Mutating an antibody against a cyanobacterial nucleotidyl transferase domain

The target is a polymerase nucleotidyl transferase domain-containing protein from Cyanobacteriota, possibly just one domain of it: MMKNINEIRQVLSLQKQSLCENYQITEIGIFGSYARGEETEASDIDILVDYETAPTFIMLVELRDYLSQLFGLKVDIVTKNGLKPRIRDRVLSEAIYI

The starting binder is an antibody Fv: VH: EVQLVQSGAEVKKPGASVKVSCKASGYTITYVTIHWVRQAPGQGLEWIGGILPFYDNTIYRRKFQGRVTMTADTSTSTVYMELSSLRSEDTAVYYCARGVPPPLDYWGQGTLVTVSS VL: DVQVTQSPSSLSASVGDRVTITCRSSQSLSGPSARFQLSWYLHKPGKAPQLLIYEVSKRASGVPDRFSGSGSGTDFTLTISSLQPEDFATYYCMQMMSLRATFGQGTKVEIK

A model of the two together, with the target as the first chain:
């Protein structure tokens, strides 16, 4: 099973408008091992989102669950405002936006 | 120009299996889900499951778990649904449909599967 | 696990009538994601189903203006503002949360 950032981007790009409308987000990006080309078959998919008006916690949980089901892999959702200071610059610089 | 073309009608005995194909054209199937829906005579539409071809990731309605297998061959732009241990209640028209979003926007023509002794 | 129930099961109407079909979810279609995953389909004998409305209220390409969708929470509605002879069909609502779909039982619309 060949998985890399380009395939994840293709799936997400086809759904971007619907995801943004349904989950109250304005940006979707990929960071972490997939963005660095260091992923393994067991790697989580790390998704960065941004918004104008913050989605609820339940919306973010639903988005995570939806994407995890879609890809059949564990997906983690992080908001730009929720990035811990220690990793913020690294994540923002490596993120690949959809 | 998006089209989904399904294999022809099948007649099967109880206990057998059937494998229905769905060939897509006009788009790349790899990154878009395909879902299977059936309608038995006199009944409504019933969702069976779906597949995202690239990841070979499948989601089945619980009642079909263990009897249904969905696969994809992206090189031929074709998705397959195999239903095993057939019973007379499985007699239905089986449709494939392109998934999200918009959900189930293009449908195949349907494949009649008849299960009879 | 989510069930959707349509009402009525069948109806008869005249050309030109306004027709309203309702779809009610059993549970946990609460929140925006559930609302955006609700669709309506038209199905005629011998033909494939046809998407009419998606994301509650968005009309699919080529669908006439007389078809509209609305709703929120657990209650959703398909309205045909002026029934035409070609609208004789069975109509289904469908929810698709978490990539699992559930269809309503269908509403058969017959022309008087």
């Amino acid at each position: 099973m060949m998985k890399n950032i380009n395939e994840i981007r293709q799936v997400l790009s086809l759904q971007k408008q619907s995801l943004c409308e349904n989950y109250q987000i304005t940006e979707i990006g990929i960071f972490g091992s997939y963005a660095r080309g260091e992923e393994t078959e067991a790697s989580d998919i790390d998704i960065l989102v941004d918004y104008e008006t913050a989605p609820t916690f339940i919306m973010l949980v639903e988005l995570r669950d939806y994407l995890s089901q879609l890809f059949g892999l564990k997906v983690d959702i992080v908001t730009k405002n929720g990035l811990k200071p220690r990793i913020r610059d690294r994540v923002l610089s490596e993120a690949i936006y959809i | 120009e998006v089209q989904l073309v399904q294999s022809g009608a099948e007649v099967k005995k109880p206990g057998a299996s059937v494998k229905v194909s769905c060939k897509a054209s006009g788009y790349t199937i790899t990154y878009v889900t395909i879902h299977w829906v059936r309608q038995a005579p006199g009944q409504g539409l019933e969702w069976i499951g779906g597949i995202l071809p690239f990841y070979d990731n499948t989601i089945y309605r619980r009642k079909f778990q263990g009897r249904v297998t969905m696969t994809a061959d992206t090189s031929t732009s074709t998705v397959y649904m195999e239903l095993s241990s057939l019973r007379s209640e499985d007699t239905a028209v089986y449709y494939c449909a392109r998934g999200v979003p918009p959900p189930l926007d293009y449908w195949g023509q349907g494949t009649l599967v008849t299960v009879s002794s | 696990d989510v069930q959707v129930t349509q009402s009525p099961s069948s109806l008869s109407a005249s050309v030109g009538d306004r027709v309203t079909i309702t779809c009610r979810s059993s549970q946990s279609l609460s929140g925006p994601s559930a609302r955006f995953q609700l669709s309506w389909y038209l199905h005629k004998p011998g033909k494939a189903p046809q998407l009419l409305i998606y994301e509650v209220s968005k009309r699919a390409s080529g669908v006439p203006d007389r078809f509209s969708g609305s709703g929120s929470g657990t209650d959703f509605t398909l309205t045909i503002s002026s029934l035409q002879p070609e609208d004789f069909a069975t109509y289904y609502c469908m929810q698709m949360m978490s990539l699992r779909a559930t269809f309503g039982q269908g509403t058969k619309v017959e022309i008087k």

The site is mostly helical. It mixes hydrophobic target residues (V11, Y66, L70, F71) with glutamates (E7, E21, E62), and K3 joins from a loop. All structures and binding effects here are computed; none are measured.

Binder residues are labelled heavy or light and numbered sequentially along each chain. Each trial mutates the parent, the best design so far.

Heavy F54 rests against target K3 and E7, while light E55 hydrogen-bonds to target S18. Is F to Y at heavy position 54, with E to D at light position 55, bad news for binding?

Result: Yes, the prediction is very bad news. No reliable bound structure emerges, so the new contacts are unknown.

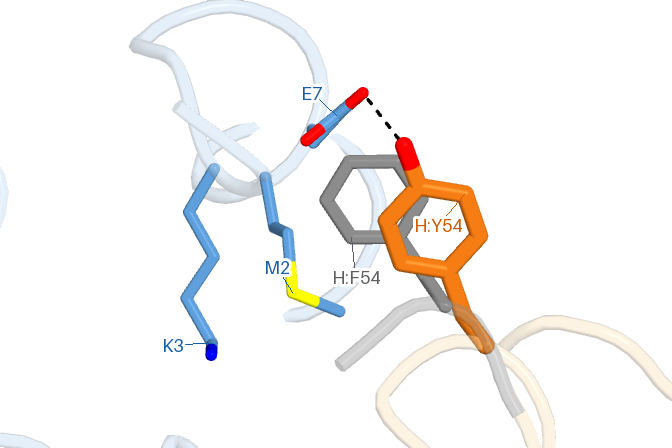
F to Y at heavy position 54, with the old side chain gray, the new one orange, and target M2, K3 and E7 blue. These views use one predicted model apiece and draw its polar contacts as dashes; some don't hold up in repeat predictions, and the text doesn't count them.

Light E55 also sits near target E21, a like charge, with which light K58 forms a salt bridge. Is binding diminished by E to H at light position 55 plus K to N at light position 58?

Result: Yes, predicted binding is greatly diminished. The placement is uncertain, but losing the salt bridge may outweigh any relief from repulsion.

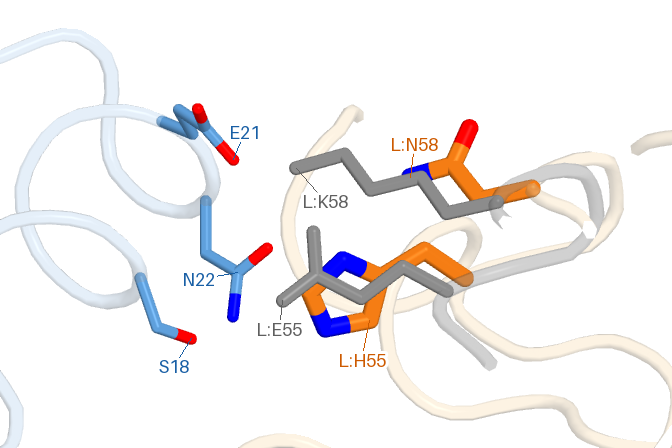
Light E55 to H and K58 to N, with target S18, E21 and N22.

Light S33 hydrogen-bonds to target E62. Does S to L at light position 33, with F to Q at heavy position 54 beside target K3, leave binding intact?

Result: No, it severely impairs modelled binding, leaving no dependable complex. Leucine's side chain cannot hydrogen-bond, and glutamine may pack poorly.

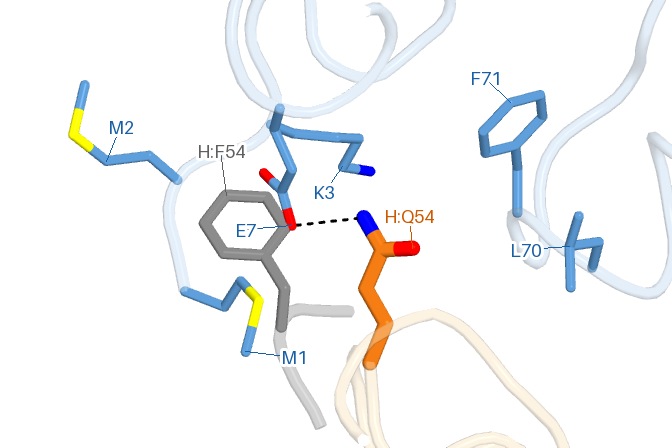
Heavy F54 to Q, with target K3, E7 and F71.

Heavy Y55 contacts target K3 and F71, and heavy N57 hydrogen-bonds to the backbone of target Q69 and L70. Which binds more tightly, the parent or a variant with Y to L at heavy position 55 and N to L at heavy position 57?

Result: The parent, by a wide predicted margin. The variant finds no clear fit, perhaps for want of those backbone bonds.

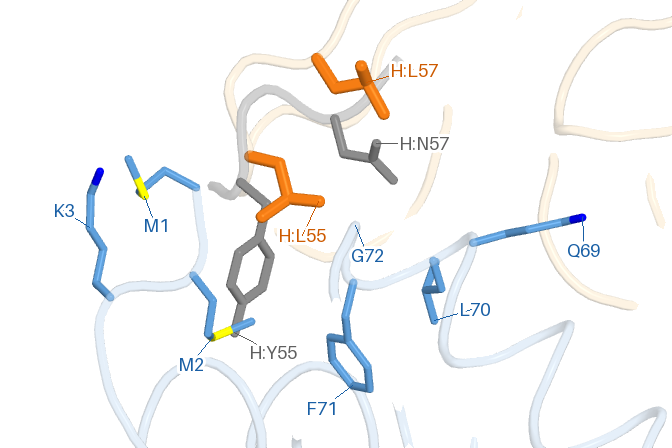
Heavy Y55 and N57 to L, with target K3, Q69, L70 and F71.

Heavy P101 lies against target Q15 and S18, and light F36 against target N22. Is P to N at heavy position 101, with F to M at light position 36, bad news?

Result: Yes, computed binding is far worse and the arrangement unresolved. Replacing two rings with flexible side chains may loosen the fit.

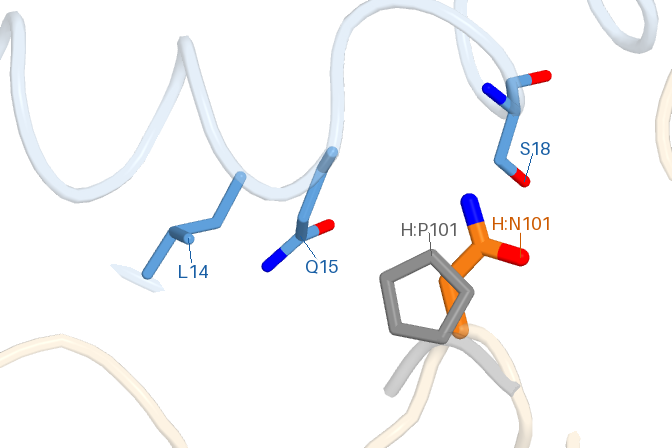
Heavy P101 to N, overlaid on the parent's pose, with target L14, Q15 and S18.

Heavy Y31 covers target E7, Q10 and V11, sharing E7 with heavy F54. Is binding diminished by Y to A at heavy position 31 plus F to L at heavy position 54?

Result: No, it is predicted to be about the same, and the parent stays. Heavy A31 still touches target Q10 and V11, and heavy L54 keeps target E7. Smaller nonpolar residues apparently suffice.

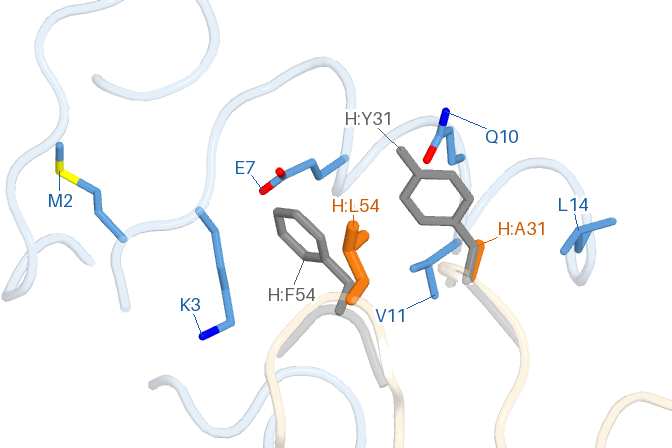
Heavy Y31 to A and F54 to L, with target K3, E7, Q10 and V11.

Does Y to L at heavy position 31, over target V11, leave binding intact when paired with S to F at light position 33, the partner of target E62?

Result: No, it impairs predicted binding, with no trustworthy contacts. Since heavy Y31 could be replaced earlier, the lost serine is the likelier cause.

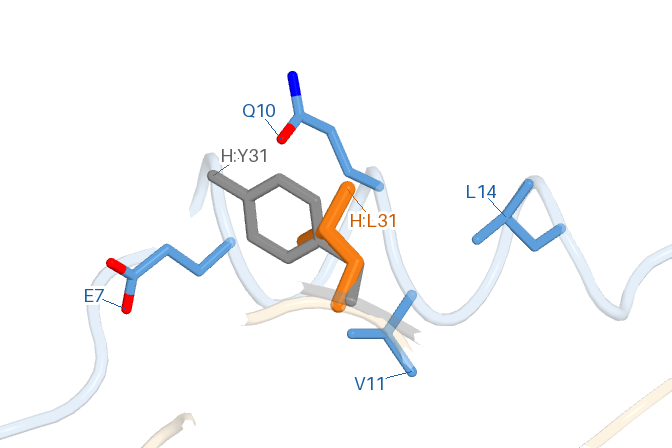
Heavy Y31 to L, with target E7, Q10 and V11.

Heavy F54 and Y55 both lean on target K3. Compare the parent with F to N at heavy position 54 plus Y to R at heavy position 55: which binds more tightly?

Result: The parent is expected to, by far. The variant cannot be placed reliably; it may miss the aromatic packing, and arginine may repel the lysine.

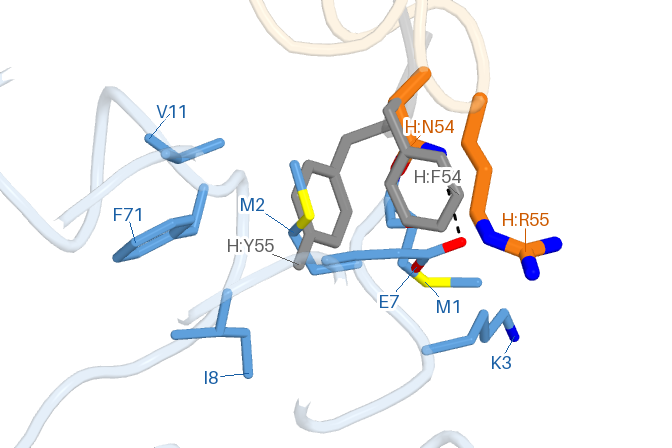
Heavy F54 to N and Y55 to R, with target K3, E7 and F71.

Heavy I59 touches target Q69, and light F36 meets target N22. Is I to T at heavy position 59, with F to Y at light position 36, bad news?

Result: Yes, modelled binding is worse and the geometry uncertain. Both mutations add hydroxyls, which may be costly to bury.

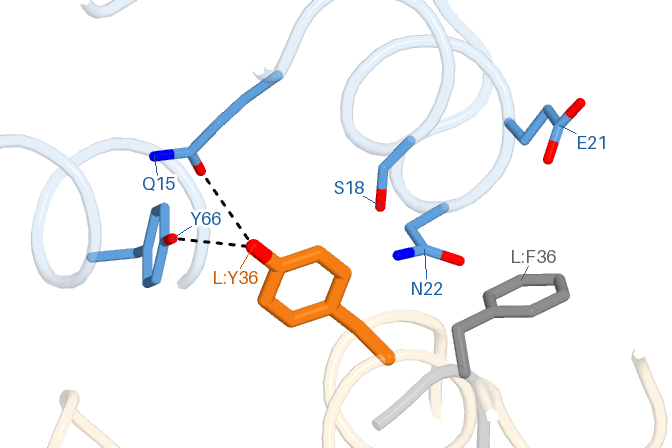
Light F36 to Y, with target S18, E21 and N22.

Is binding diminished by F to Y at heavy position 54 alone, where the ring meets target K3 and E7?

Result: Yes, sharply diminished in the prediction. One added hydroxyl is enough. It may lack room or a bonding partner, though no convincing structure shows which.

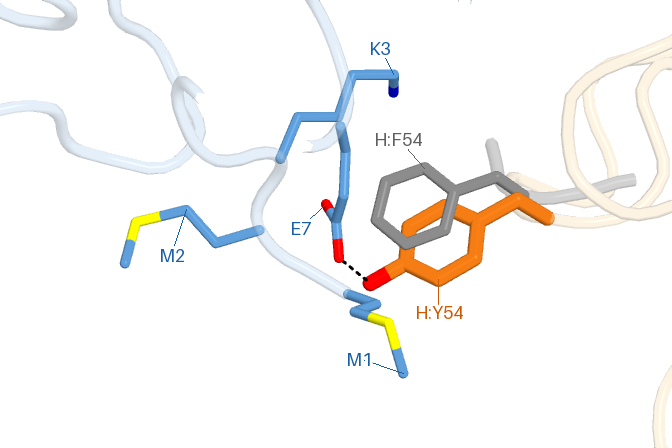
Heavy F54 to Y, with target M1, M2, K3 and E7.

Heavy Y31 and F54 both contact target E7. Does Y to N at heavy position 31, with F to Y at heavy position 54, leave binding intact?

Result: No, computed binding is badly impaired, with no settled complex. The new tyrosine could account for that by itself.

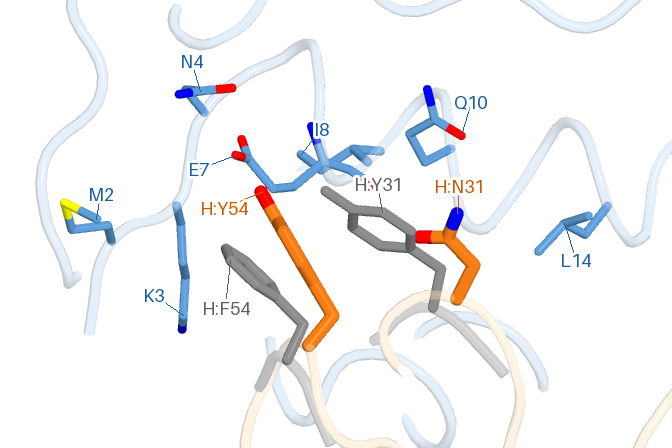
Heavy Y31 to N and F54 to Y, overlaid on the parent's pose, with target K3, E7 and Q10.

Heavy N57 bonds to the target backbone, and light S33 to target E62. Which binds more tightly, the parent or a variant with N to K at heavy position 57 and S to P at light position 33?

Result: The parent, by a large predicted gap. The variant's contacts are unclear, but it probably sacrifices hydrogen bonds on both chains.

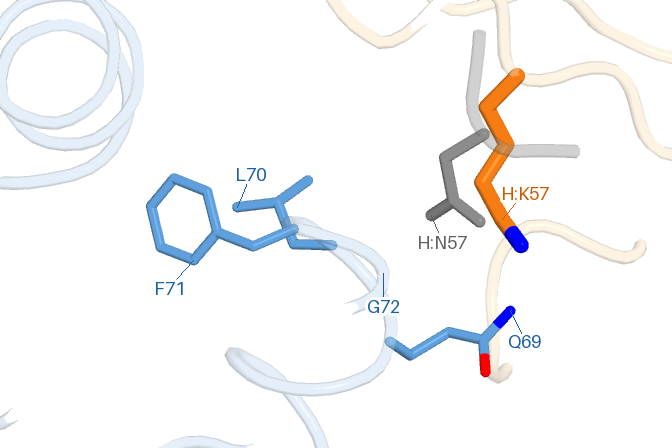
Heavy N57 to K, with target Q69 through G72.

Light L99 nestles among target Y66, Q69 and L70. Is L to I at light position 99, with F to Y at heavy position 54 by target K3, bad news?

Result: Yes, predicted binding falls steeply and no firm pose remains. The tyrosine likely masks any effect of isoleucine.

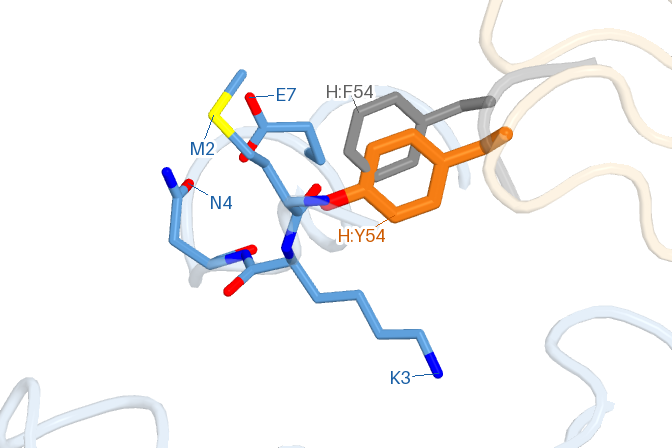
Heavy F54 to Y, overlaid on the parent's pose, with target K3, N4 and E7.

Is binding diminished by F to Y at heavy position 54, against target E7, plus N to K at heavy position 57, against target Q69 and L70?

Result: Yes, modelled binding is much diminished, again without a reliable structure. Lysine evidently does not rescue the tyrosine.

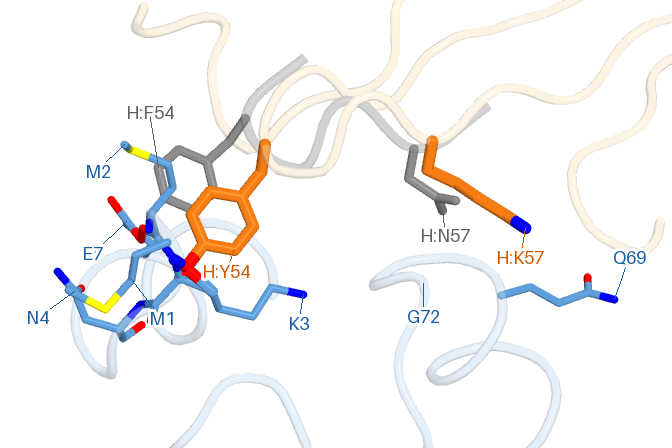
Heavy F54 to Y and N57 to K, with target K3, E7, Q69 and G72.

Heavy L52 spans target V11 and L70, while light F36 sits on target N22. Does L to Y at heavy position 52, with F to L at light position 36, leave binding intact?

Result: No, it greatly impairs predicted binding. The fit is undetermined, but tyrosine may crowd the hydrophobic patch.

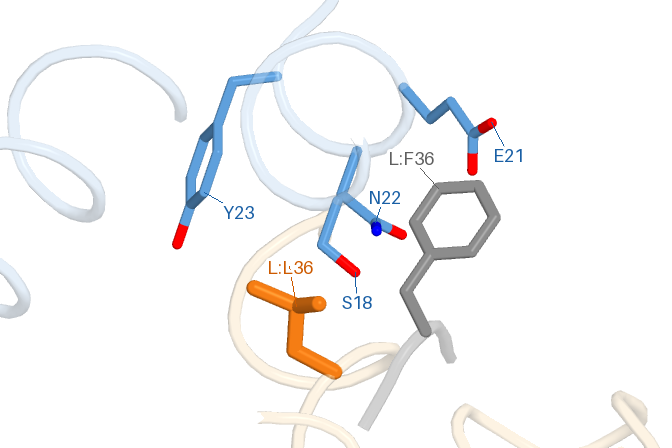
Light F36 to L, with target S18, E21, N22 and Y23.

Heavy Y55 meets target K3 and F71; light M97 has no consistent target contact. Compare the parent with Y to F at heavy position 55 plus M to D at light position 97: which binds more tightly?

Result: The variant is predicted to, and it becomes the parent. Heavy F55 keeps the old contacts and adds target E7, I8 and V11, while light D97 still has no steady partner. Shedding the hydroxyl plausibly lets the ring settle among nonpolar residues, though neither mutation is tested alone.

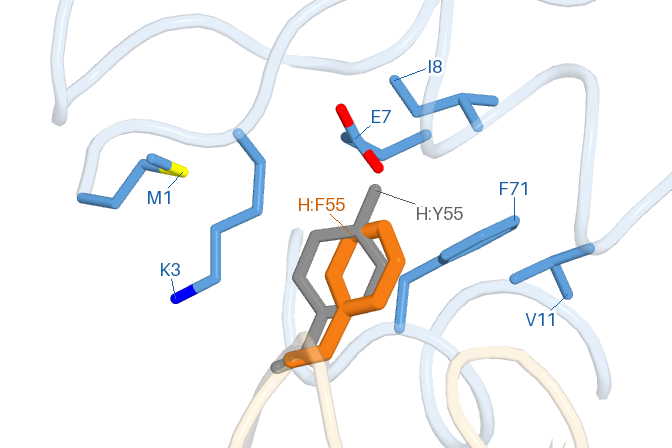
Heavy Y55 to F, with target K3, E7, I8, V11 and F71.

Heavy T33 grazes target L70, and light G31 brushes target I58 and E62. Is T to V at heavy position 33, with G to K at light position 31, bad news?

Result: No, it is good news for predicted binding, and both carry forward. Heavy V33 still only grazes target L70. Light K31 lies against target E62, which also gains a backbone hydrogen bond with light S33. Opposite charges may help, but either mutation could be responsible.

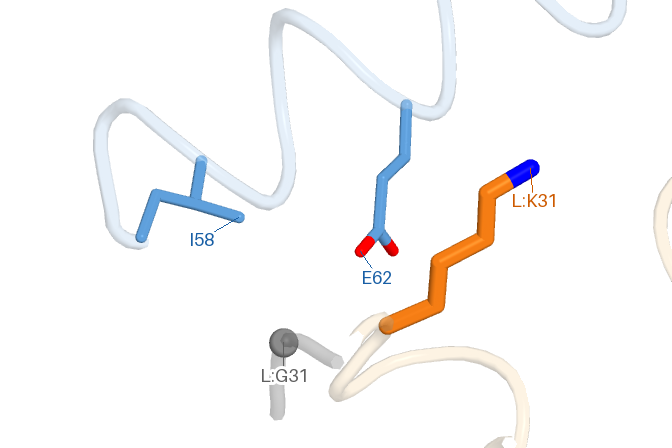
Light G31 to K, with target I58 and E62.

Light S98 only skims target Y66 and Q69. Is binding diminished by S to Y at light position 98?

Result: No, predicted binding is enhanced, and the mutation is kept. Light Y98 presses against target E62, D65 and Y66, and light A34 now meets target Y23. Light K31 loses its packing with target E62, and light S33 loses both its backbone bond there and its contact with target Y23. The ring's broad coverage of the helix seems to outweigh those losses.

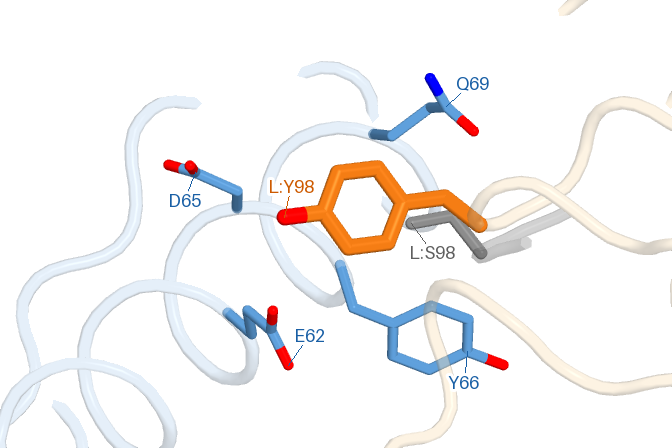
Light S98 to Y, with target E62, D65, Y66 and Q69.

The best design carries heavy V33 and F55 with light K31, D97 and Y98, and is predicted to bind far better than the start: VH: EVQLVQSGAEVKKPGASVKVSCKASGYTITYVVIHWVRQAPGQGLEWIGGILPFFDNTIYRRKFQGRVTMTADTSTSTVYMELSSLRSEDTAVYYCARGVPPPLDYWGQGTLVTVSS VL: DVQVTQSPSSLSASVGDRVTITCRSSQSLSKPSARFQLSWYLHKPGKAPQLLIYEVSKRASGVPDRFSGSGSGTDFTLTISSLQPEDFATYYCMQMDYLRATFGQGTKVEIK

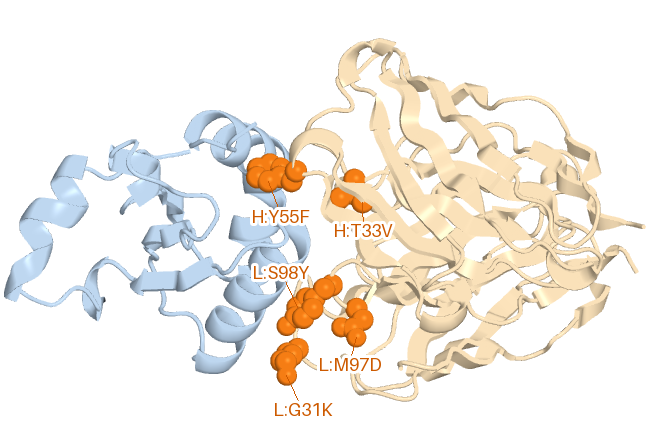
The final complex, with the target pale blue, the binder pale orange and mutated side chains as orange spheres.

The predictions favor nonpolar side chains at heavy positions 52, 54 and 55, covering target K3, E7, I8, V11, L70 and F71. The best design uses leucine and two phenylalanines there, although leucine at heavy 54 is tolerated alongside alanine at heavy 31. Along the target helix from E62 to L70, they favor a large ring at light position 98, the only gain traced to a single mutation, beside light L99.

Around this core, they favor keeping heavy N57 on the target backbone, light S33 on target E62 and light K58 on target E21, plus the packing of heavy I59 and P101, though that evidence comes from paired mutations. The clearest thing to avoid is tyrosine at heavy position 54. Other polar residues at heavy 54 and 55, and mutations that remove those hydrogen bonds or the salt bridge, also look unfavorable.